# Fitting a minibinder to a bacterial DUF433 protein

A leucine sits in a loop just ahead of a pair of glycines, a greasy side chain beside a stretch of nearly bare backbone. It belongs to our target, a bacterial DUF433 domain-containing protein, whose partner here is a 94-residue minibinder.

Target sequence: MAPPIGVVHSDPDILGGTPVFVGTRVPVKSLFDYLEGGDTLDEFLTQFPSVKREQAVAGLELARDTVLARARHPSGAAGMVSASG

Starting binder: QFFSEEDYKKLSKDEAIEILADAELFYKYGKLVAEKSKDKKMKRRFKDIIEIYENLKKKGKHKKEEIKELWKDYSEGEMKKFLVELNKYKKKEQ

In silico complex, binder last:
């Protein structure tokens, strides 16, 4: 499975190192906070037009894979085994 | 001071950014929103912005220009939601 291109990163010069979607200053956490608050993905993308749909979906897929990997391998390092399989 | 409720609807994107990028004002009223707002979405959103501002401060003396870059990735509509909520708590303090 090929990893998503240009999804998320931390850069100390961008928002003090807050993880963001690549090419933006939009925190990755914001996607999850908006969804958890009941907003749809489309609503999130409307509010943050610099985030591309494919980036947001790829971020969700990374999170999904991380959760699934953790459920299959419940160790302290589960968060590091996400989308690469 | 904040604008009246009617005045925030007339703000341009750049004017909204100028107000939101005032870190001192945002800390003062944004913390009240984060603590006391009945709007759970805005409560969480304000907590997140405050954390971002704190991270910028920890990196060193952050500048208004860097904070403005944060808000440029927000839609005008979303920024105005922040302003509406901030203004509610400014009025309650008076």
């Amino acid at each position: 499975m090929a990893p998503p291109i240009g999804v998320v990163h931390s850069d100390p010069d961008i928002l003090g190192g807050t993880p963001v979607f690549v090419g933006t200053r939009v925190p990755v956490k914001s996607l999850f906070d908006y969804l958890e608050g009941g907003d749809t993905l489309d609503e999130f993308l409307t509010q943050f037009p610099s985030v591309k749909r494919e980036q947001a979906v790829a971020g969700l897929e990374l999170a999904r894979d991380t959760v699934l990997a953790r459920a299959r391998h419940p160790s302290g390092a589960a968060g590091m085994v996400s989308a690469s399989g | 001071q904040f604008f009246s409720e009617e005045d925030y609807k007339k703000l341009s994107k750049d004017e909204a950014i100028e107000i939101l990028a005032d870190a001192e004002l945002f800390y003062k009223y944004g913390k009240l929103v984060a603590e006391k707002s009945k709007d759970k979405k805005m409560k969480r959103r304000f907590k997140d912005i405050i954390e971002i501002y704190e991270n910028l401060k920890k990196k060193g003396k952050h500048k208004k220009e860097e904070i403005k870059e944060l808000w440029k990735d927000y839609s005008e509509g979303e920024m105005k939601k922040f302003l509406v909520e901030l203004n509610k708590y400014k009025k309650k303090e008076q």

Every structure and binding effect described here is a computed prediction, not a measurement. Each mutant carries one or more replacements in the binder and is compared with the parent, the best design up to that point.

## Helix 4 and the target surface around Asp39

Problem: What does Lys58→Ser, in the binder's helix 4, do to the starting design?

Solution: The mutant ranks higher and becomes the parent. The starting design has no reliable predicted placement on the target, whereas this one does. Ser58 itself makes no lasting contact, so the benefit is presumably indirect.

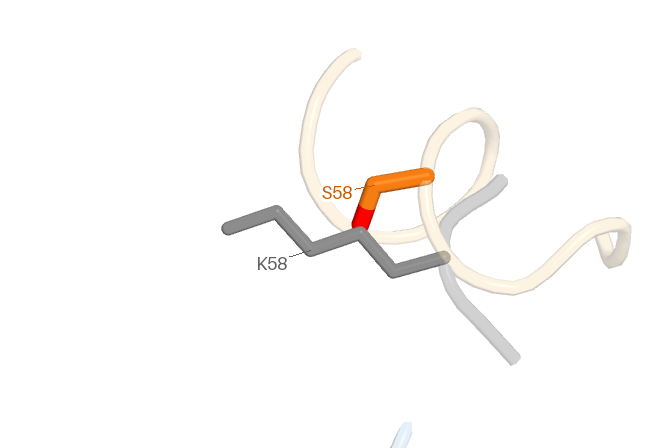
Lys58→Ser, with no target residue near enough to draw; close-ups show old side chains in gray, new ones in orange and target residues in blue. Each close-up shows one of several predicted models, with close polar atoms joined by dashes; the discussion ignores those that don't recur across predictions.

Problem: How does Lys41→Met fare, earlier in the same helix?

Solution: It is predicted to bind far worse. The parent's Lys41 lies against target Gly37 and forms a salt bridge with target Asp39, while the mutant cannot be placed with confidence. Methionine is similarly long but neutral, which suggests that the charge matters.

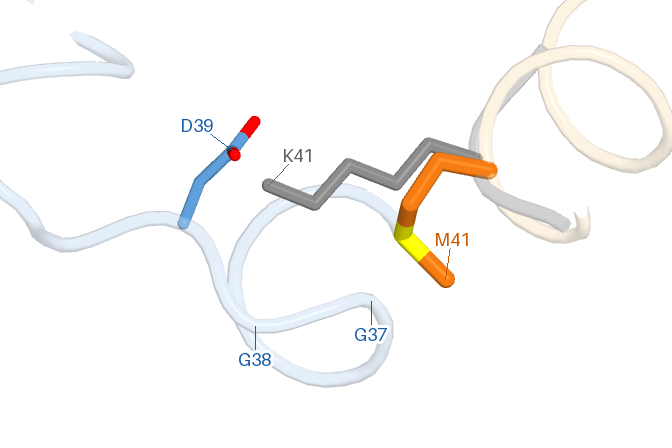
Lys41→Met, overlaid on the parent's pose, with target Gly37, Gly38 and Asp39.

Problem: And Lys41→Gln?

Solution: This mutant ranks lower, and its placement is also uncertain. Glutamine can donate hydrogen bonds but cannot form a salt bridge with target Asp39. With both neutral residues falling short, the likeliest reading is that position 41 needs its positive charge.

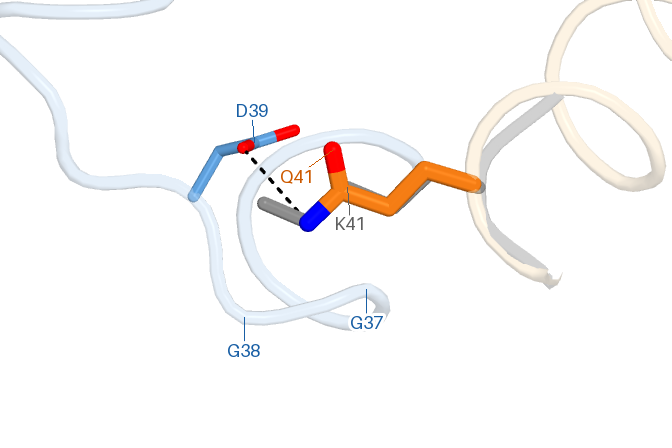
Lys41→Gln beside target Gly37, Gly38 and Asp39.

Problem: What about Arg45→Lys, one helical turn along?

Solution: Predicted binding is worse, with no dependable pose. Arg45 rests on target Tyr34 and also pairs with target Asp39. Lysine keeps the charge, so the difference may lie in arginine's longer reach and flat guanidinium group, which suit both an aromatic ring and a carboxylate.

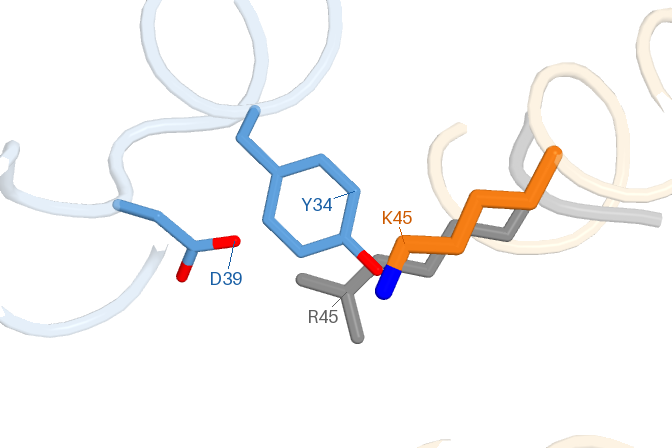
Arg45→Lys with target Tyr34 and Asp39.

## Around the target's Gln47, Gly16 and Leu15

Problem: What happens when Tyr74→Glu, Ser75→Ile and Glu78→Asp come together?

Solution: The mutant ranks far lower and has no convincing pose. In the parent, Tyr74 leans on target Phe48, and Ser75 touches target Gln47 and Pro49, with a hydrogen bond between its backbone and that of Gln47. Glu78, in helix 6, hydrogen-bonds to target Tyr34 and nestles against both it and Gln47. Losing a ring, enlarging the serine or shortening the acid could each hurt, and this mutant cannot separate them.

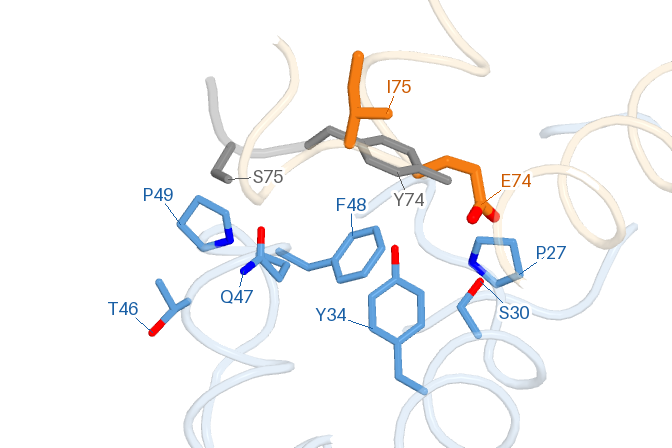
Tyr74→Glu and Ser75→Ile, overlaid on the parent's pose, with target residues including Tyr34, Gln47, Phe48 and Pro49.

Problem: How do Ala16→Leu, Lys59→Gln and Glu69→Leu perform as a set?

Solution: This mutant is predicted to bind better, and all three replacements are carried forward. Binder position 16 has no stable contact before or after. Gln59 keeps the lysine's contact with target Gly16 and adds a hydrogen bond to its backbone, a natural role for an amide. Leu69 still lies along target Arg25 but gives up the glutamate's salt bridge. That bridge appears dispensable in this combination, though no single replacement can claim the gain.

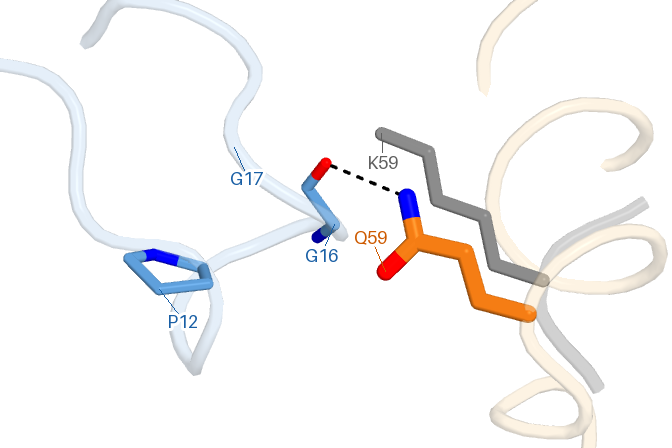
Lys59→Gln near target Pro12, Gly16 and Gly17.

Problem: What is the effect of Leu70→Gln in helix 5?

Solution: The mutant ranks far below the parent. Leu70 sits against the loop leucine, target Leu15, and with glutamine there the binder loses its well-defined placement. A polar amide is probably a poor partner for this hydrocarbon surface.

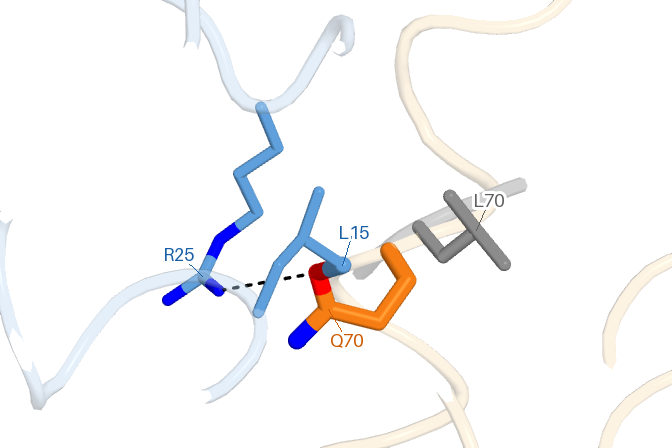
Leu70→Gln with target Leu15 and Arg25.

Problem: What if Leu70→Tyr is paired with Gln59→His?

Solution: The pair is predicted to bind worse. Tyr70 keeps contact with target Leu15 and also reaches target Pro27. His59 still touches target Gly16 but loses the hydrogen bond, and binder Lys61 loses its own bond to the backbone of target Pro12. Those losses may outweigh the added contact, but the tyrosine cannot be judged on its own.

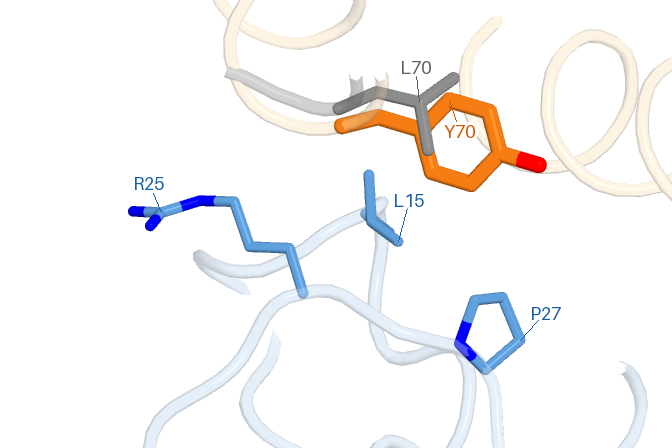
Leu70→Tyr among target Leu15, Arg25 and Pro27.

## From the end of helix 5 into helix 6

Problem: Where do Asn55→Gln, Asp73→Gly and Ser75→Val leave the design?

Solution: It ranks lower. In the parent, Asn55 hydrogen-bonds to the backbone of target Leu15 and Gly16. Asp73 bonds to target Ser50 and the backbone of Arg25 while touching Arg25 and Val26, and Ser75 makes its backbone bond with target Gln47. All three new residues merely graze the target.

Elsewhere, binder Arg45 loses its salt bridge, Tyr74 shifts from target Phe48 to Pro27, and binder Asp48 and Ile52 pick up contacts with target Lys29 and Thr18. The new contacts seem not to repay the lost polar ones.

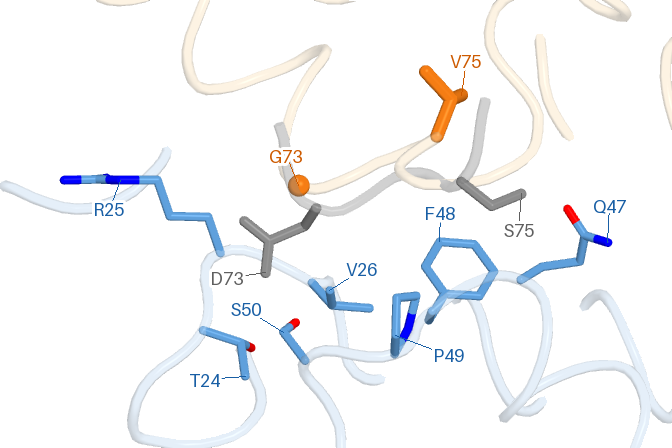
Asp73→Gly and Ser75→Val with target residues including Arg25, Val26, Gln47, Phe48 and Ser50.

Problem: What does Glu78→Lys do on its own?

Solution: Predicted binding is far worse, and no trustworthy pose emerges. The glutamate's carboxylate can accept a hydrogen bond from the hydroxyl of target Tyr34, which lysine's positively charged tip cannot. Losing that bond, and the fit against target Gln47, is a plausible cause.

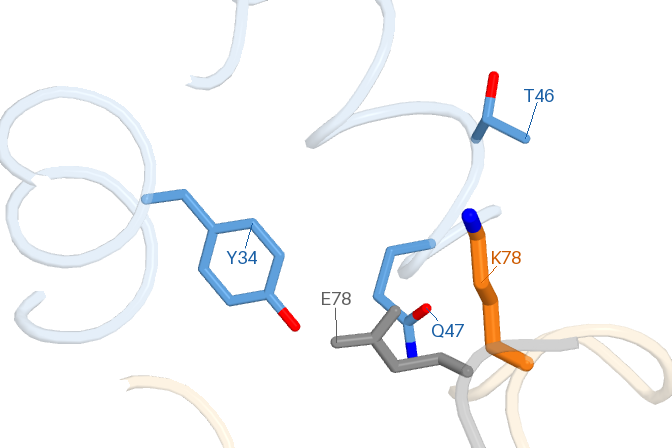
Glu78→Lys beside target Tyr34, Thr46 and Gln47.

## Helix 5 and its neighbors across the interface

Problem: How does the binder respond to Lys63→Val and Lys64→Glu, early in helix 5?

Solution: The mutant ranks far higher and takes over as parent. Neither position holds a contact with the target, before or after, yet the interface changes. Binder Ile52 now meets target Leu15, Glu66 hydrogen-bonds to that leucine's backbone, and the backbone of Glu78 bonds to target Gln47. Binder Asp73 no longer rests against target Arg25. Removing adjacent positive charges may help the helix settle, but the contacts reveal neither the mechanism nor which replacement matters.

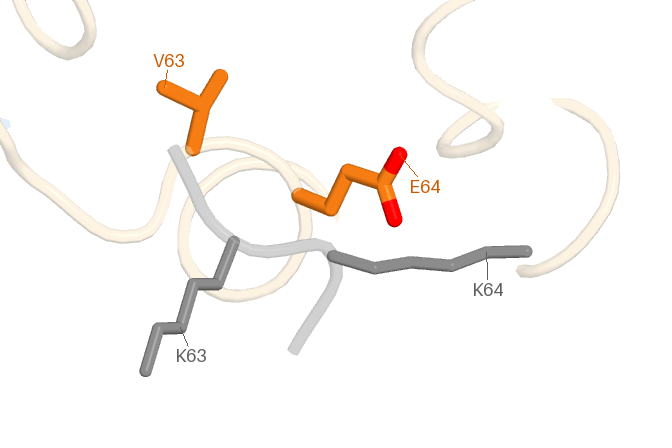
Lys63→Val and Lys64→Glu, with no target residue close enough to show.

Problem: How does Leu70→Gln fare in this new parent?

Solution: It is again predicted to bind far worse, this time with a pose to inspect. Leu70 spans target Leu15 and Pro27, whereas Gln70 touches only Leu15. Binder Ser75 and Glu78 each also lose a hydrogen bond to target Gln47, suggesting that a poor fit here carries along the interface.

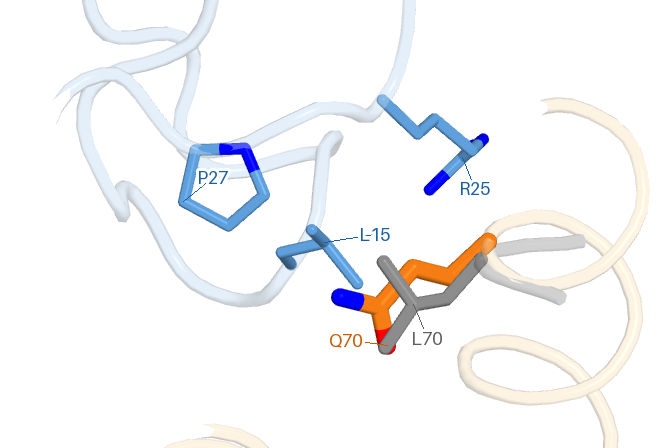
Leu70→Gln with target Leu15, Arg25 and Pro27.

Problem: What if Leu70→Gln comes with Asn55→Leu and Glu78→Gly?

Solution: This combination ranks lower. Leu55 settles against target Gly16, which Asn55 only brushes in the current parent. Gln70 again misses target Pro27, and Gly78 gives up the hydrogen bonds to target Tyr34 and Gln47. Binder Tyr74 gains contact with Gln47, while Lys41 leaves target Gly37. The contacts do not clearly explain why the drop is smaller than with Gln70 alone.

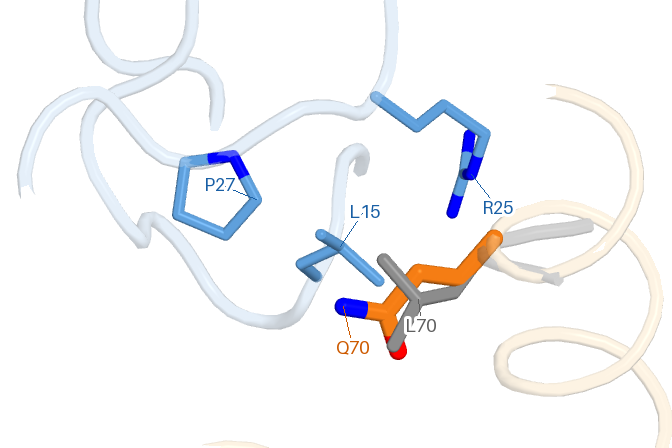
Leu70→Gln, one of this mutant's replacements, near target Leu15, Arg25 and Pro27.

Problem: What comes of Gln59→Glu, Ser75→Gly and Glu78→Pro?

Solution: The mutant falls far lower in the ranking. Glu59 loses the bond to the backbone of target Gly16, perhaps because a carboxylate lacks the amide's donor group. Gly75 keeps only the backbone-to-backbone bond with target Gln47. Pro78 touches Gln47 but, with neither a carboxylate nor a backbone NH, makes no hydrogen bond to it or to target Tyr34.

Contacts also shift in helix 4: binder Arg44 abandons its salt bridge with target Asp33 and replaces Lys41 against target Gly37, while Lys41 gains a bridge to target Glu43. The blame cannot be pinned on one replacement.

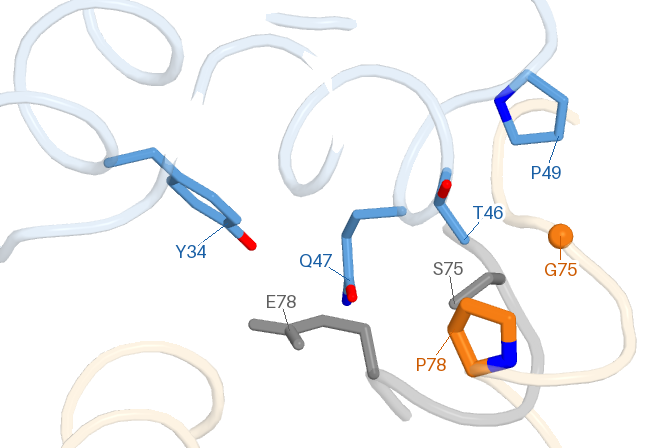
Ser75→Gly and Glu78→Pro with target Tyr34, Thr46, Gln47 and Pro49.

Problem: How does Leu70→Gln do alongside Asp14→Glu in helix 2?

Solution: The mutant is predicted to bind worse than the parent. Binder position 14 stays out of steady contact. Gln70 keeps target Leu15 but trades Pro27 for Arg25, and binder Asp73 gains contact with target Ser50. The penalty is milder than for Gln70 alone, for no clear reason, but every mutant carrying this glutamine so far trails its parent.

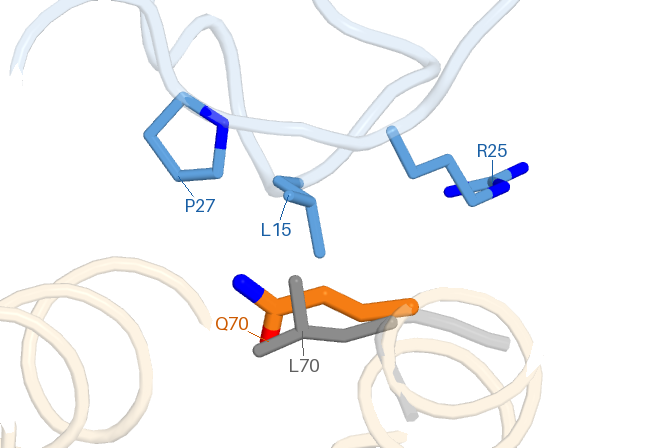
Leu70→Gln in the mutant that also carries Asp14→Glu, with target Leu15, Arg25 and Pro27.

## The middle of helix 4 and the target's Lys29

Problem: What do Val33→Ala and Asp48→Leu change?

Solution: The mutant ranks about level, and the parent stays. Binder position 33 makes no regular contact either way. Asp48 forms a salt bridge with target Lys29 but sits near the like charge of target Asp33. Leu48 sheds both interactions and lies against target Pro27, Lys29 and Ser30, while binder Ser75 and Glu78 each lose a bond to target Gln47. Gains and losses may simply cancel.

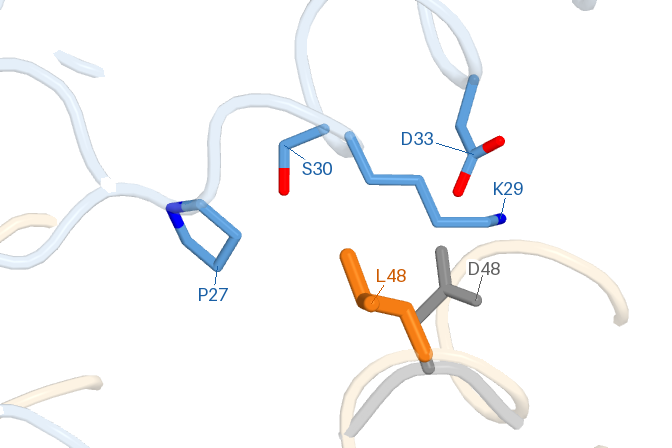
Asp48→Leu among target Pro27, Lys29, Ser30 and Asp33.

## What this target wants from a binder

The best design carries Ala16→Leu, Lys58→Ser, Lys59→Gln, Lys63→Val, Lys64→Glu and Glu69→Leu. It ranks far above the start and has a confidently predicted interface.

Final binder: QFFSEEDYKKLSKDELIEILADAELFYKYGKLVAEKSKDKKMKRRFKDIIEIYENLKSQGKHVEEEIKLLWKDYSEGEMKKFLVELNKYKKKEQ

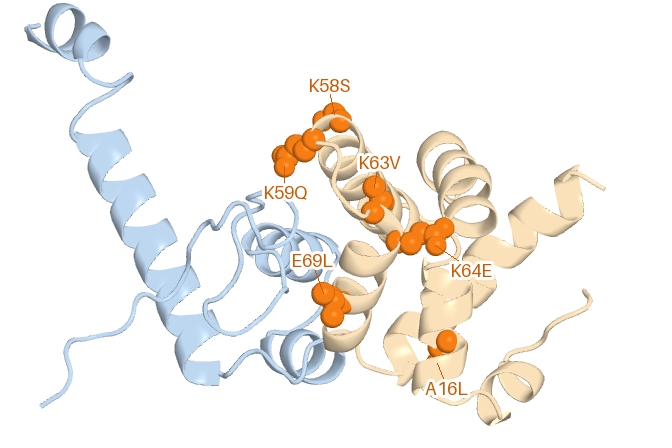
The final complex, with the target in pale blue, the binder in pale orange and side chains that differ from the start as orange spheres.

The predictions favor a hydrophobic cover for target Leu15, supplied by binder Ile52, Leu56 and Leu70, with Leu70 also reaching target Pro27. Around it, binder Gln59, Lys61 and Glu66 hydrogen-bond to the target loop's backbone. Facing target Asp39, the favored residues are lysine at binder position 41 and arginine at 45, while Arg44 pairs with target Asp33 and Glu36.

Glutamate is preferred at binder position 78, bonding to target Tyr34 and Gln47. Binder Asp73, Tyr74 and Ser75 engage target Ser50, Phe48 and Gln47 respectively and look worth keeping, although they are only ever replaced in combinations. Position 48 appears more tolerant, and positions outside the contact surface, such as 58 and the pair 63 and 64, can matter considerably.

The predictions argue against a neutral residue at binder position 41, lysine at 45 or 78, and glutamine at 70.